# Side-chain swaps in a minibinder against a PBP-family phospholipid-binding protein

The target, a PBP-family phospholipid-binding protein from Pseudomonadota (possibly one domain of it): MAKAQEFEGFGCSGGNLSPQLSWSGAPKGTEAFAVFAYDPDAPTGSGWWHWQLINIPKEVTTLPTGAGDPGKNLAPAGSFSNRNDYGAVGFGGACPPAGHGPHRYQFTVYALSKKLELPEGASGALAGYMVKAHALGSSTIEALYKKD

The starting minibinder, 94 residues long: HHGEEYVFLMATPTKKGLLIFVTDEEVSLHLKKAFEKRYGIKAEVRQDKEHPNFFHLIINGRSARQAAELRARMPEIVGFLARETAALLRRLAQ

Backbone model:
Amino acid sequence: MAKAQEFEGFGCSGGNLSPQLSWSGAPKGTEAFAVFAYDPDAPTGSGWWHWQLINIPKEVTTLPTGAGDPGKNLAPAGSFSNRNDYGAVGFGGACPPAGHGPHRYQFTVYALSKKLELPEGASGALAGYMVKAHALGSSTIEALYKKD
Amino acid sequence: HHGEEYVFLMATPTKKGLLIFVTDEEVSLHLKKAFEKRYGIKAEVRQDKEHPNFFHLIINGRSARQAAELRARMPEIVGFLARETAALLRRLAQ
């Protein structure tokens, strides 16, 4: 993770840009993808959901830098983002407490057996549950980020 | 080969160039060789200390100027790496 992926707000002054992502080799039967970003180390008792992009079309296997910003209009057509734990739709970057040491930022791509609909106001946990229930496979990258 | 598993790449700019996270050892080693051949710049692959299935493809410029050039070309370079990954996975699936 770099300064570009740090949040802008909550005392953080980063670029708030989602990273460039690519994936290959999805299982047969994949009809859509989801991409999540999660910090299990956030001192909240239940982590921190930084991003939940759902219903990426099955023919799409890459996301450009900044795809998580609704204002950039870079997310694939037909996809939608659940509200992150900062309270906004899209990607909210890393903002670990200064001096807390590095946090883990887990980026996971899920291959879905079908497109999903979420209840209005779905929590990050509910979205996670529903995505995992229909996942044919997944792949996770973990990156560290700290603030001094 | 496992048809249920697939490869995820994440790219991030660094002060010295680029860091590419890769979820497969064989793919990461192939990408190192393909990158070096195509771009003429040395790359390293290191296994993540805490996550044995994660591999870091490290591409460092030899100067601040080369590092900035690598960062500016990240979309092109990742596009190349993604195509090489897909091609390798198709060959392994045969």
């Amino acid at each position: 993770m770099a300064k570009a992926q740090e949040f802008e707000g909550f005392g953080c002054s980063g670029g708030n840009l989602s990273p460039q992502l690519s994936w290959s080799g999805a299982p047969k039967g994949t009809e859509a993808f989801a991409v999540f970003a999660y910090d299990p180390d956030a001192p909240t008792g239940s982590g921190w959901w930084h991003w939940q992009l759902i219903n990426i079309p099955k023919e799409v296997t890459t996301l450009p830098t900044g795809a998580g910003d609704p204002g950039k209009n870079l997310a694939p057509a037909g996809s939608f983002s659940n509200r992150n734990d900062y309270g906004a739709v899209g990607f909210g970057g890393a903002c670990p407490p200064a001096g807390h040491g590095p946090h883990r930022y887990q980026f996971t791509v899920y291959a879905l057996s079908k497109k999903l609909e979420l209840p209005e106001g779905a929590s990050g946990a509910l979205a996670g549950y529903m995505v995992k229930a229909h996942a044919l496979g997944s792949s996770t990258i973990e990156a560290l980020y700290k603030k001094d | 080969h496992h048809g249920e598993e697939y490869v995820f790449l994440m790219a991030t700019p660094t002060k010295k160039g680029l860091l590419i996270f890769v979820t497969d050892e064989e793919v990461s080693l192939h990408l190192k060789k393909a990158f070096e051949k195509r771009y003429g710049i040395k790359a390293e692959v290191r296994q993540d200390k805490e996550h044995p299935n994660f591999f870091h493809l490290i591409i460092n410029g030899r100067s601040a100027r080369q590092a900035a050039e690598l960062r500016a070309r990240m979309p092109e370079i990742v596009g190349f790496l993604a195509r090489e990954t897909a091609a390798l996975l198709r060959r392994l699936a045969q």

The site lay mainly on the target's β-strands. The binder's first strand ran alongside one of them, with binder V7, L9 and A11 making backbone hydrogen bonds to target S24, S22 and Q20. Binder Y6, F8 and M10 faced a largely hydrophobic surface that included target L21, W23, F107 and V109. Binder F21, T23, H51 and F54 covered a second target strand, from S139 to A143.

All structures and binding effects described here were computed, so however reasonable they look, they remain unmeasured predictions.

## Design 1: F8→R/F21→Y

The double swap F8→R/F21→Y was predicted to weaken binding relative to the start. Binder F8 had nestled among target L21, W23, F107 and V109, while binder F21 had rested on target I141 and A143. The variant could not be placed reliably, so its contacts were unknown. Burying a charged arginine among nonpolar groups was a likely cost, but the two swaps were not separated. The start remained the running best.

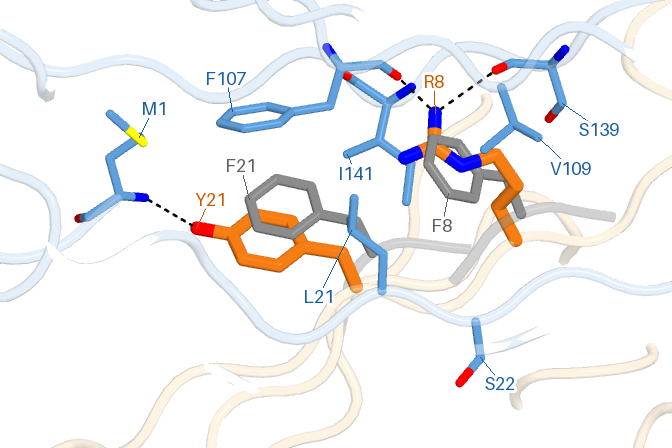
Binder swaps F8→R/F21→Y near target L21, F107, V109 and I141, with old side chains in gray, new ones in orange and target residues in blue. These views use one predicted model apiece and draw its polar contacts as dashes; the text follows the consensus of the predictions, so the two can differ.

## Design 2: L9→A

With L9→A, computed binding stayed about the same. Alanine gave up the leucine's side-chain contact with target S22 but kept the backbone hydrogen bond to it, suggesting that the main chain did the useful work here. A close approach of like charges, binder E50 and target E142, also disappeared. The swap was not kept.

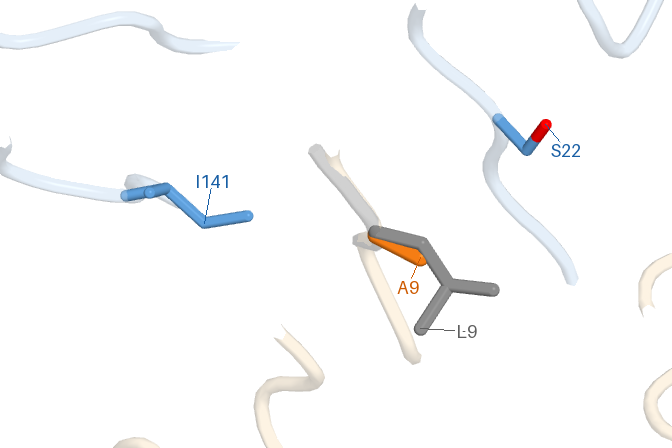
The binder's L9→A swap beside target S22 and I141.

## Design 3: T23→S

T23→S was computed to be neutral and was set aside. Binder T23 had hydrogen-bonded to target S139 and touched target I141. Serine, which has the hydroxyl but lacks the methyl group, kept only the hydrogen bond, so the small nonpolar contact appeared dispensable.

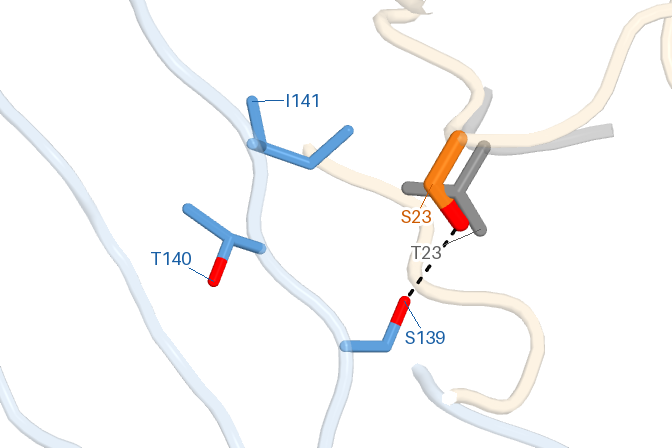
T23→S on the binder, with target S139, T140 and I141.

## Design 4: Y6→F

The Y6→F design was predicted to bind far more tightly and became the running best. Binder Y6 had occupied a pocket lined by target W23, P27, V109 and A111, hydrogen-bonding to the backbone of the latter two. Phenylalanine lost those bonds and the contacts with target S24 and G25, but now lay against target F33 and S139, keeping its backbone bond to S139. Binder E50 also no longer sat close to target E142.

A buried hydroxyl must repay the cost of leaving water, and hydrogen bonds do not always cover it. The pocket probably suited a wholly nonpolar ring better.

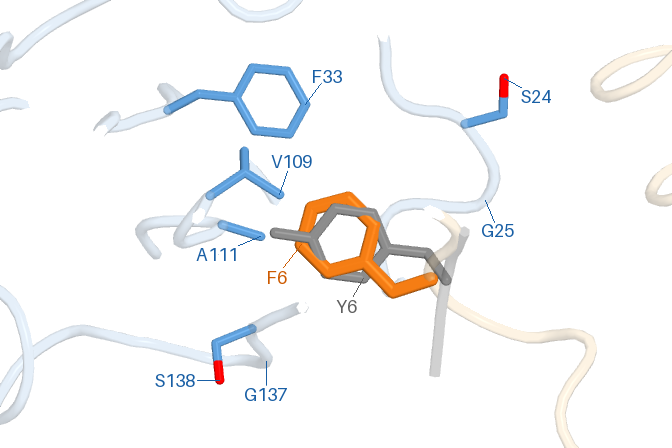
The binder's Y6→F swap among target F33, V109, A111 and G137.

## Design 5: F8→W

Computed binding went down sharply with F8→W, which was discarded. Binder F8 had fitted between target L21 and W23, F107 to V109, and S139 to I141. No dependable model of the new complex emerged, but tryptophan's larger double ring may have been too bulky for that space.

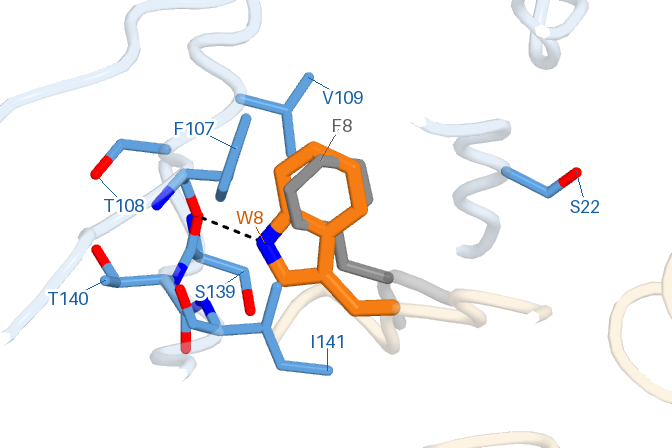
F8→W on the binder, with target F107, V109, S139 and I141.

## Design 6: F54→I

F54→I was computed to be favorable and joined F6 in the running best. In this binder loop, phenylalanine had touched target T140, I141 and E142, whereas isoleucine touched only I141. A compact aliphatic group may have fitted more easily against that hydrophobic residue, although the contacts alone did not explain the gain.

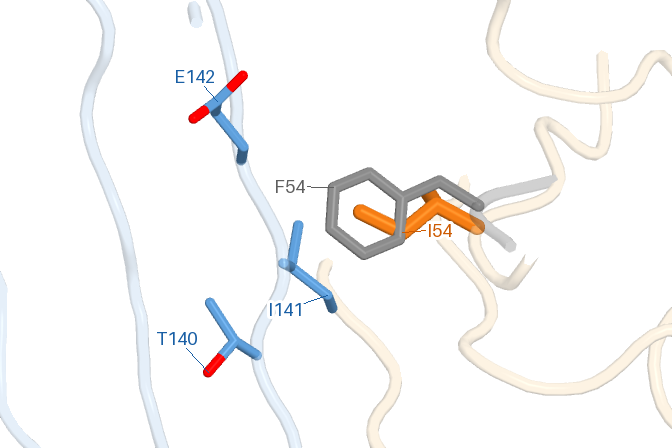
The binder's F54→I swap next to target T140, I141 and E142.

## Design 7: V7→W/T12→W

Together, V7→W/T12→W were predicted to weaken binding greatly, and neither was kept. Binder W7 retained the backbone bond to target S24 and spread over target S22, W23 and S24. Binder W12 reached target M1 and A143, where threonine had only grazed M1 and Q5.

Elsewhere, binder F6 lost contact with target P27, and binder T23 lost its hydrogen bond to target S139. One or both bulky rings may have shifted the binder, adding contacts at the expense of the existing fit.

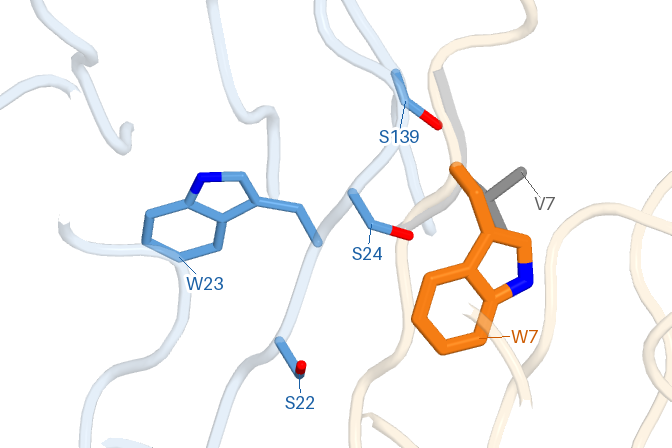
The binder's V7→W swap, with target S22, W23, S24 and S139.

## Design 8: F8→L

F8→L left predicted binding essentially unchanged, so F8 stayed. Leucine kept much of the hydrophobic contact, including target L21, W23, V109 and I141, but no longer reached F107 or T108. It added a backbone hydrogen bond to target S139, while binder F6 and I54 picked up target G25 and E142, respectively. Set beside the tryptophan result, this suggested that position 8 needed a nonpolar group of suitable size, aromatic or not.

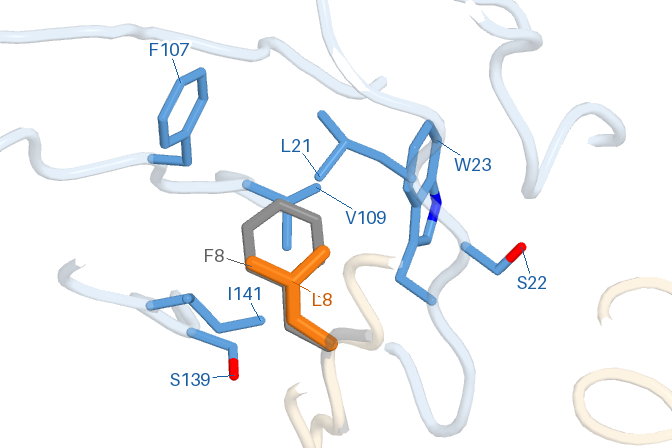
F8→L on the binder, amid target L21, W23, F107, V109 and I141.

## Design 9: L9→I

The L9→I design was predicted to bind about as tightly as the running best and was not adopted. Like alanine, the β-branched isoleucine lost the side-chain contact with target S22 while preserving the strand pairing.

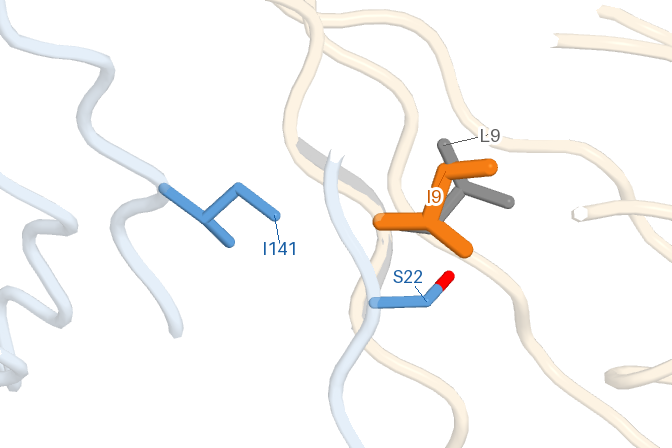
The binder's L9→I swap near target S22 and I141.

## Design 10: L9→M

Computed binding held steady with L9→M, and leucine stayed. The flexible methionine kept just the backbone bond to target S22, and binder A11 gained a contact with target Q20. Strand pairing uses main-chain atoms, which probably explained the tolerance for different shapes here.

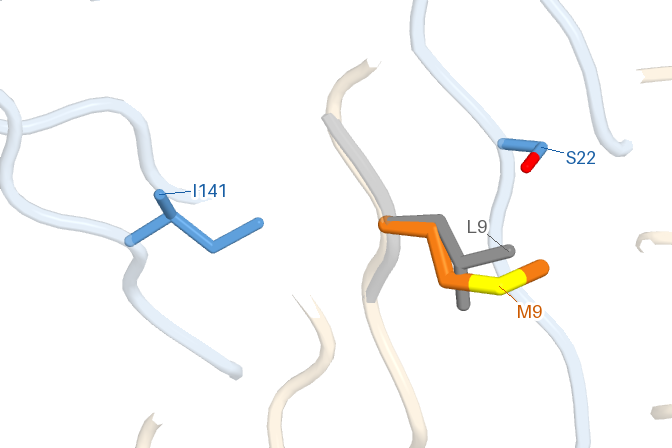
L9→M on the binder, with target S22 and I141.

## Design 11: A82→T

A82→T made no clear difference to predicted binding and was not kept. In the binder's second helix, alanine had only brushed target S22 and S24. Threonine settled against target S22 and hydrogen-bonded to it. Such a bond may simply replace one with water, for little net gain.

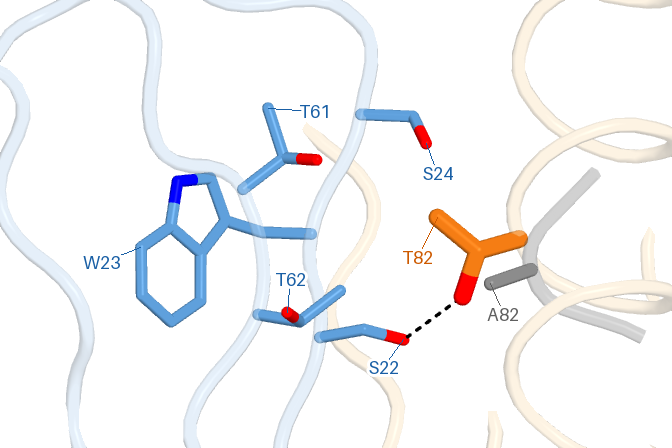
The binder's A82→T swap, with target S22, W23 and S24.

## Design 12: E5→R/T12→L

Computed binding went up with E5→R/T12→L, and both swaps entered the running best. Binder R5, like the glutamate before it, hardly met target S24 and G25. Binder L12 lay against target M1 and P19, nonpolar partners well suited to leucine, where threonine had made only glancing contact with M1 and Q5. Binder E4, F6 and A11 also gained contacts with target P27, G25 and Q20, respectively.

The leucine offered the more visible explanation, but neither swap was tried alone, and the charge reversal could have contributed.

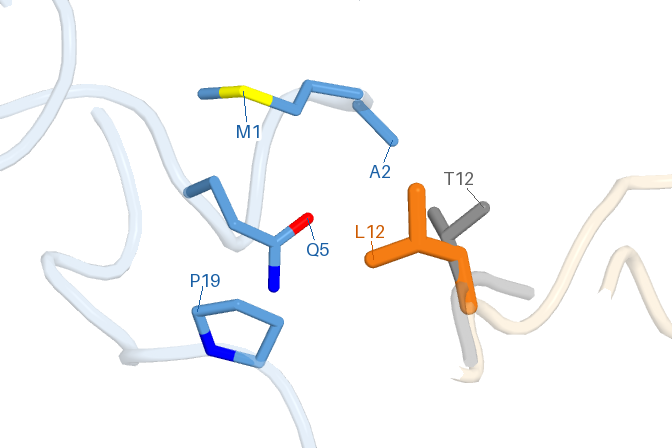
The binder's T12→L swap beside target M1, A2, Q5 and P19.

## Design 13: L9→I

On the updated running best, L9→I was computed to be neutral and was left out. Leucine and isoleucine both made only the backbone bond to target S22. Binder A11 lost its side-chain contact with target Q20, at no evident cost.

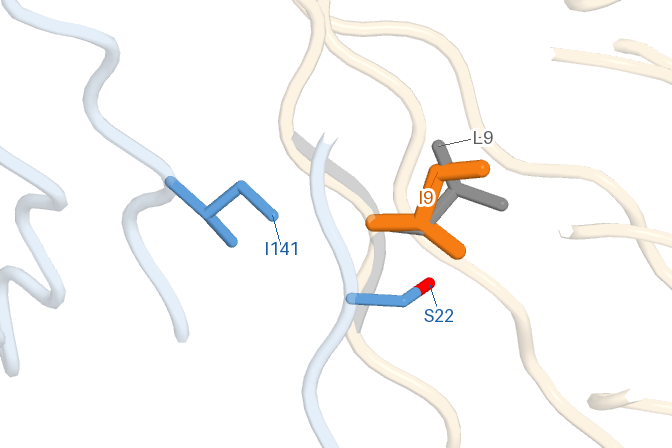
L9→I on the binder, alongside target S22 and I141.

## Design 14: T23→S

In this background, T23→S neither raised nor lowered computed binding appreciably, so T23 remained. Serine again held the hydrogen bond to target S139 and let go of target I141, while binder F8 gained a contact with target S22. Either small hydroxyl side chain seemed adequate.

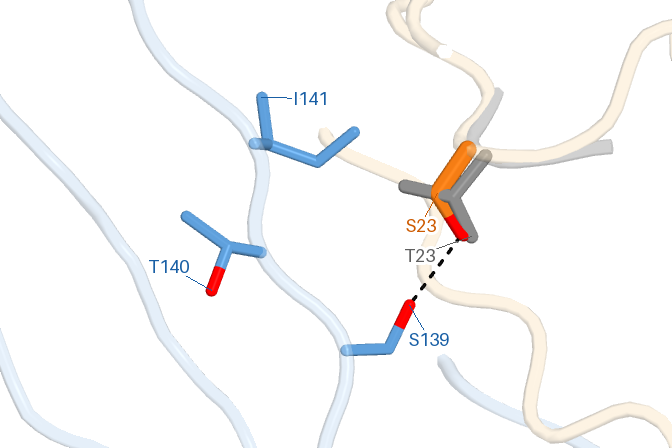
The binder's T23→S swap near target S139, T140 and I141.

## Design 15: F6→V/H51→W

The pair F6→V/H51→W was computed to be unfavorable and was dropped. Binder F6 had filled the pocket formed by target W23, P27, F33, V109 and their neighbors. Valine touched only target S139, keeping the backbone bond to it. Binder W51 preserved the histidine's contact and hydrogen bond with target E142, while binder E4 and A11 lost their packing against target P27 and Q20. The emptied pocket was the likeliest cause, though a cost from tryptophan could not be excluded.

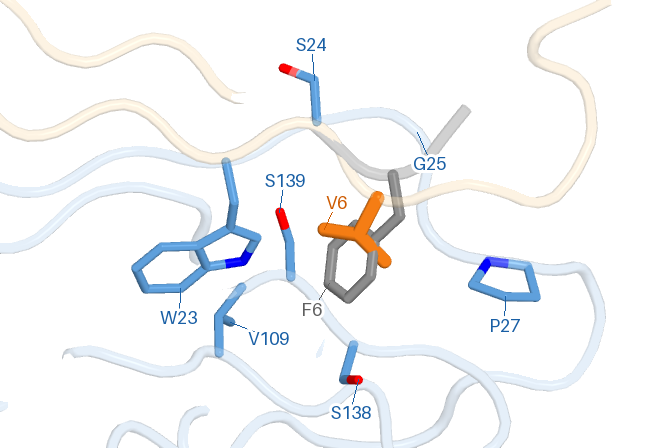
F6→V on the binder, with target W23, P27, V109 and S139.

## Design 16: T23→S/D48→S

Predicted binding was about level after T23→S/D48→S, and neither swap was carried forward. Binder S23 kept the bond to target S139 without touching I141, and binder position 48 had no lasting target contact before or after. Binder H51 lost its hydrogen bond to target E142, while binder F6, F8 and I54 gained contacts with target S139, S22 and E142. These shifts were presumably minor or offsetting.

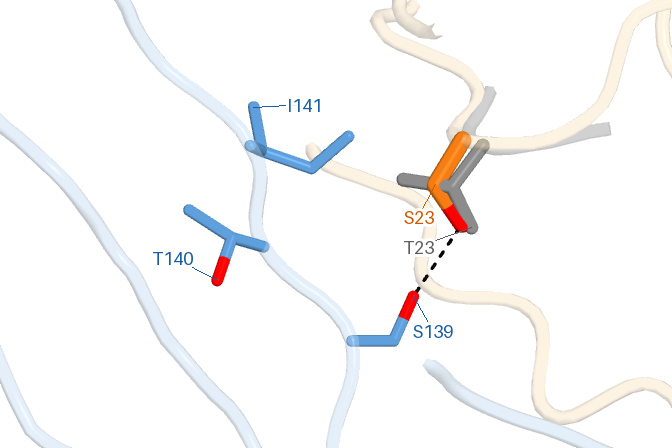
The binder's T23→S swap, shown with target S139, T140 and I141.

## The overall best: E5→R/Y6→F/T12→L/F54→I

Design 12 was the overall best and was predicted to bind far more tightly than the start, with a confidently modelled interface.

Its sequence: HHGERFVFLMALPTKKGLLIFVTDEEVSLHLKKAFEKRYGIKAEVRQDKEHPNIFHLIINGRSARQAAELRARMPEIVGFLARETAALLRRLAQ

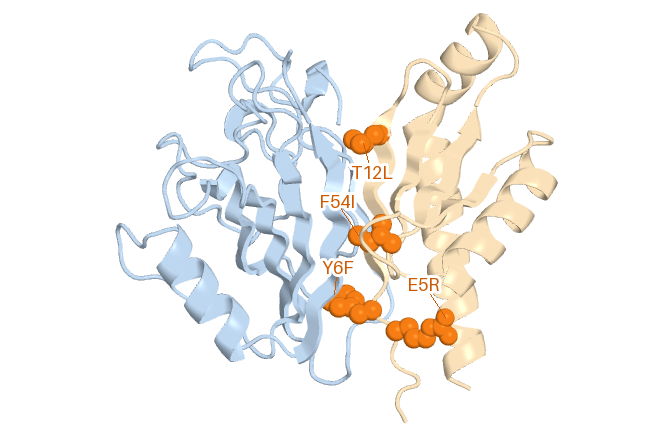
The whole final complex, with the target in pale blue, the binder in pale orange and the side chains that differ from the start as orange spheres.

## What this target wants from a binder

The predictions favored a binder strand paired through positions 7, 9 and 11 with target S24, S22 and Q20, and carrying well-sized nonpolar side chains. Binder position 6 did best with phenylalanine, which filled the pocket by target W23, F33 and V109 without burying a hydroxyl. Binder position 8 accepted phenylalanine or leucine. Binder M10, never varied, continued the hydrophobic row, and L12, favorable together with R5, extended it to target M1 and P19.

Along the other target strand, the predictions favored isoleucine over phenylalanine at binder position 54, against target I141, and accepted threonine or serine at binder position 23, bonded to target S139. Binder position 9 tolerated every nonpolar side chain tried, and an extra hydrogen bond from position 82 brought no clear benefit.

The predictions argued against tyrosine at binder position 6 and tryptophan at 8. Less certainly, because the swaps came in pairs, they also argued against a small side chain at 6, a charge at 8, and tryptophans at both 7 and 12.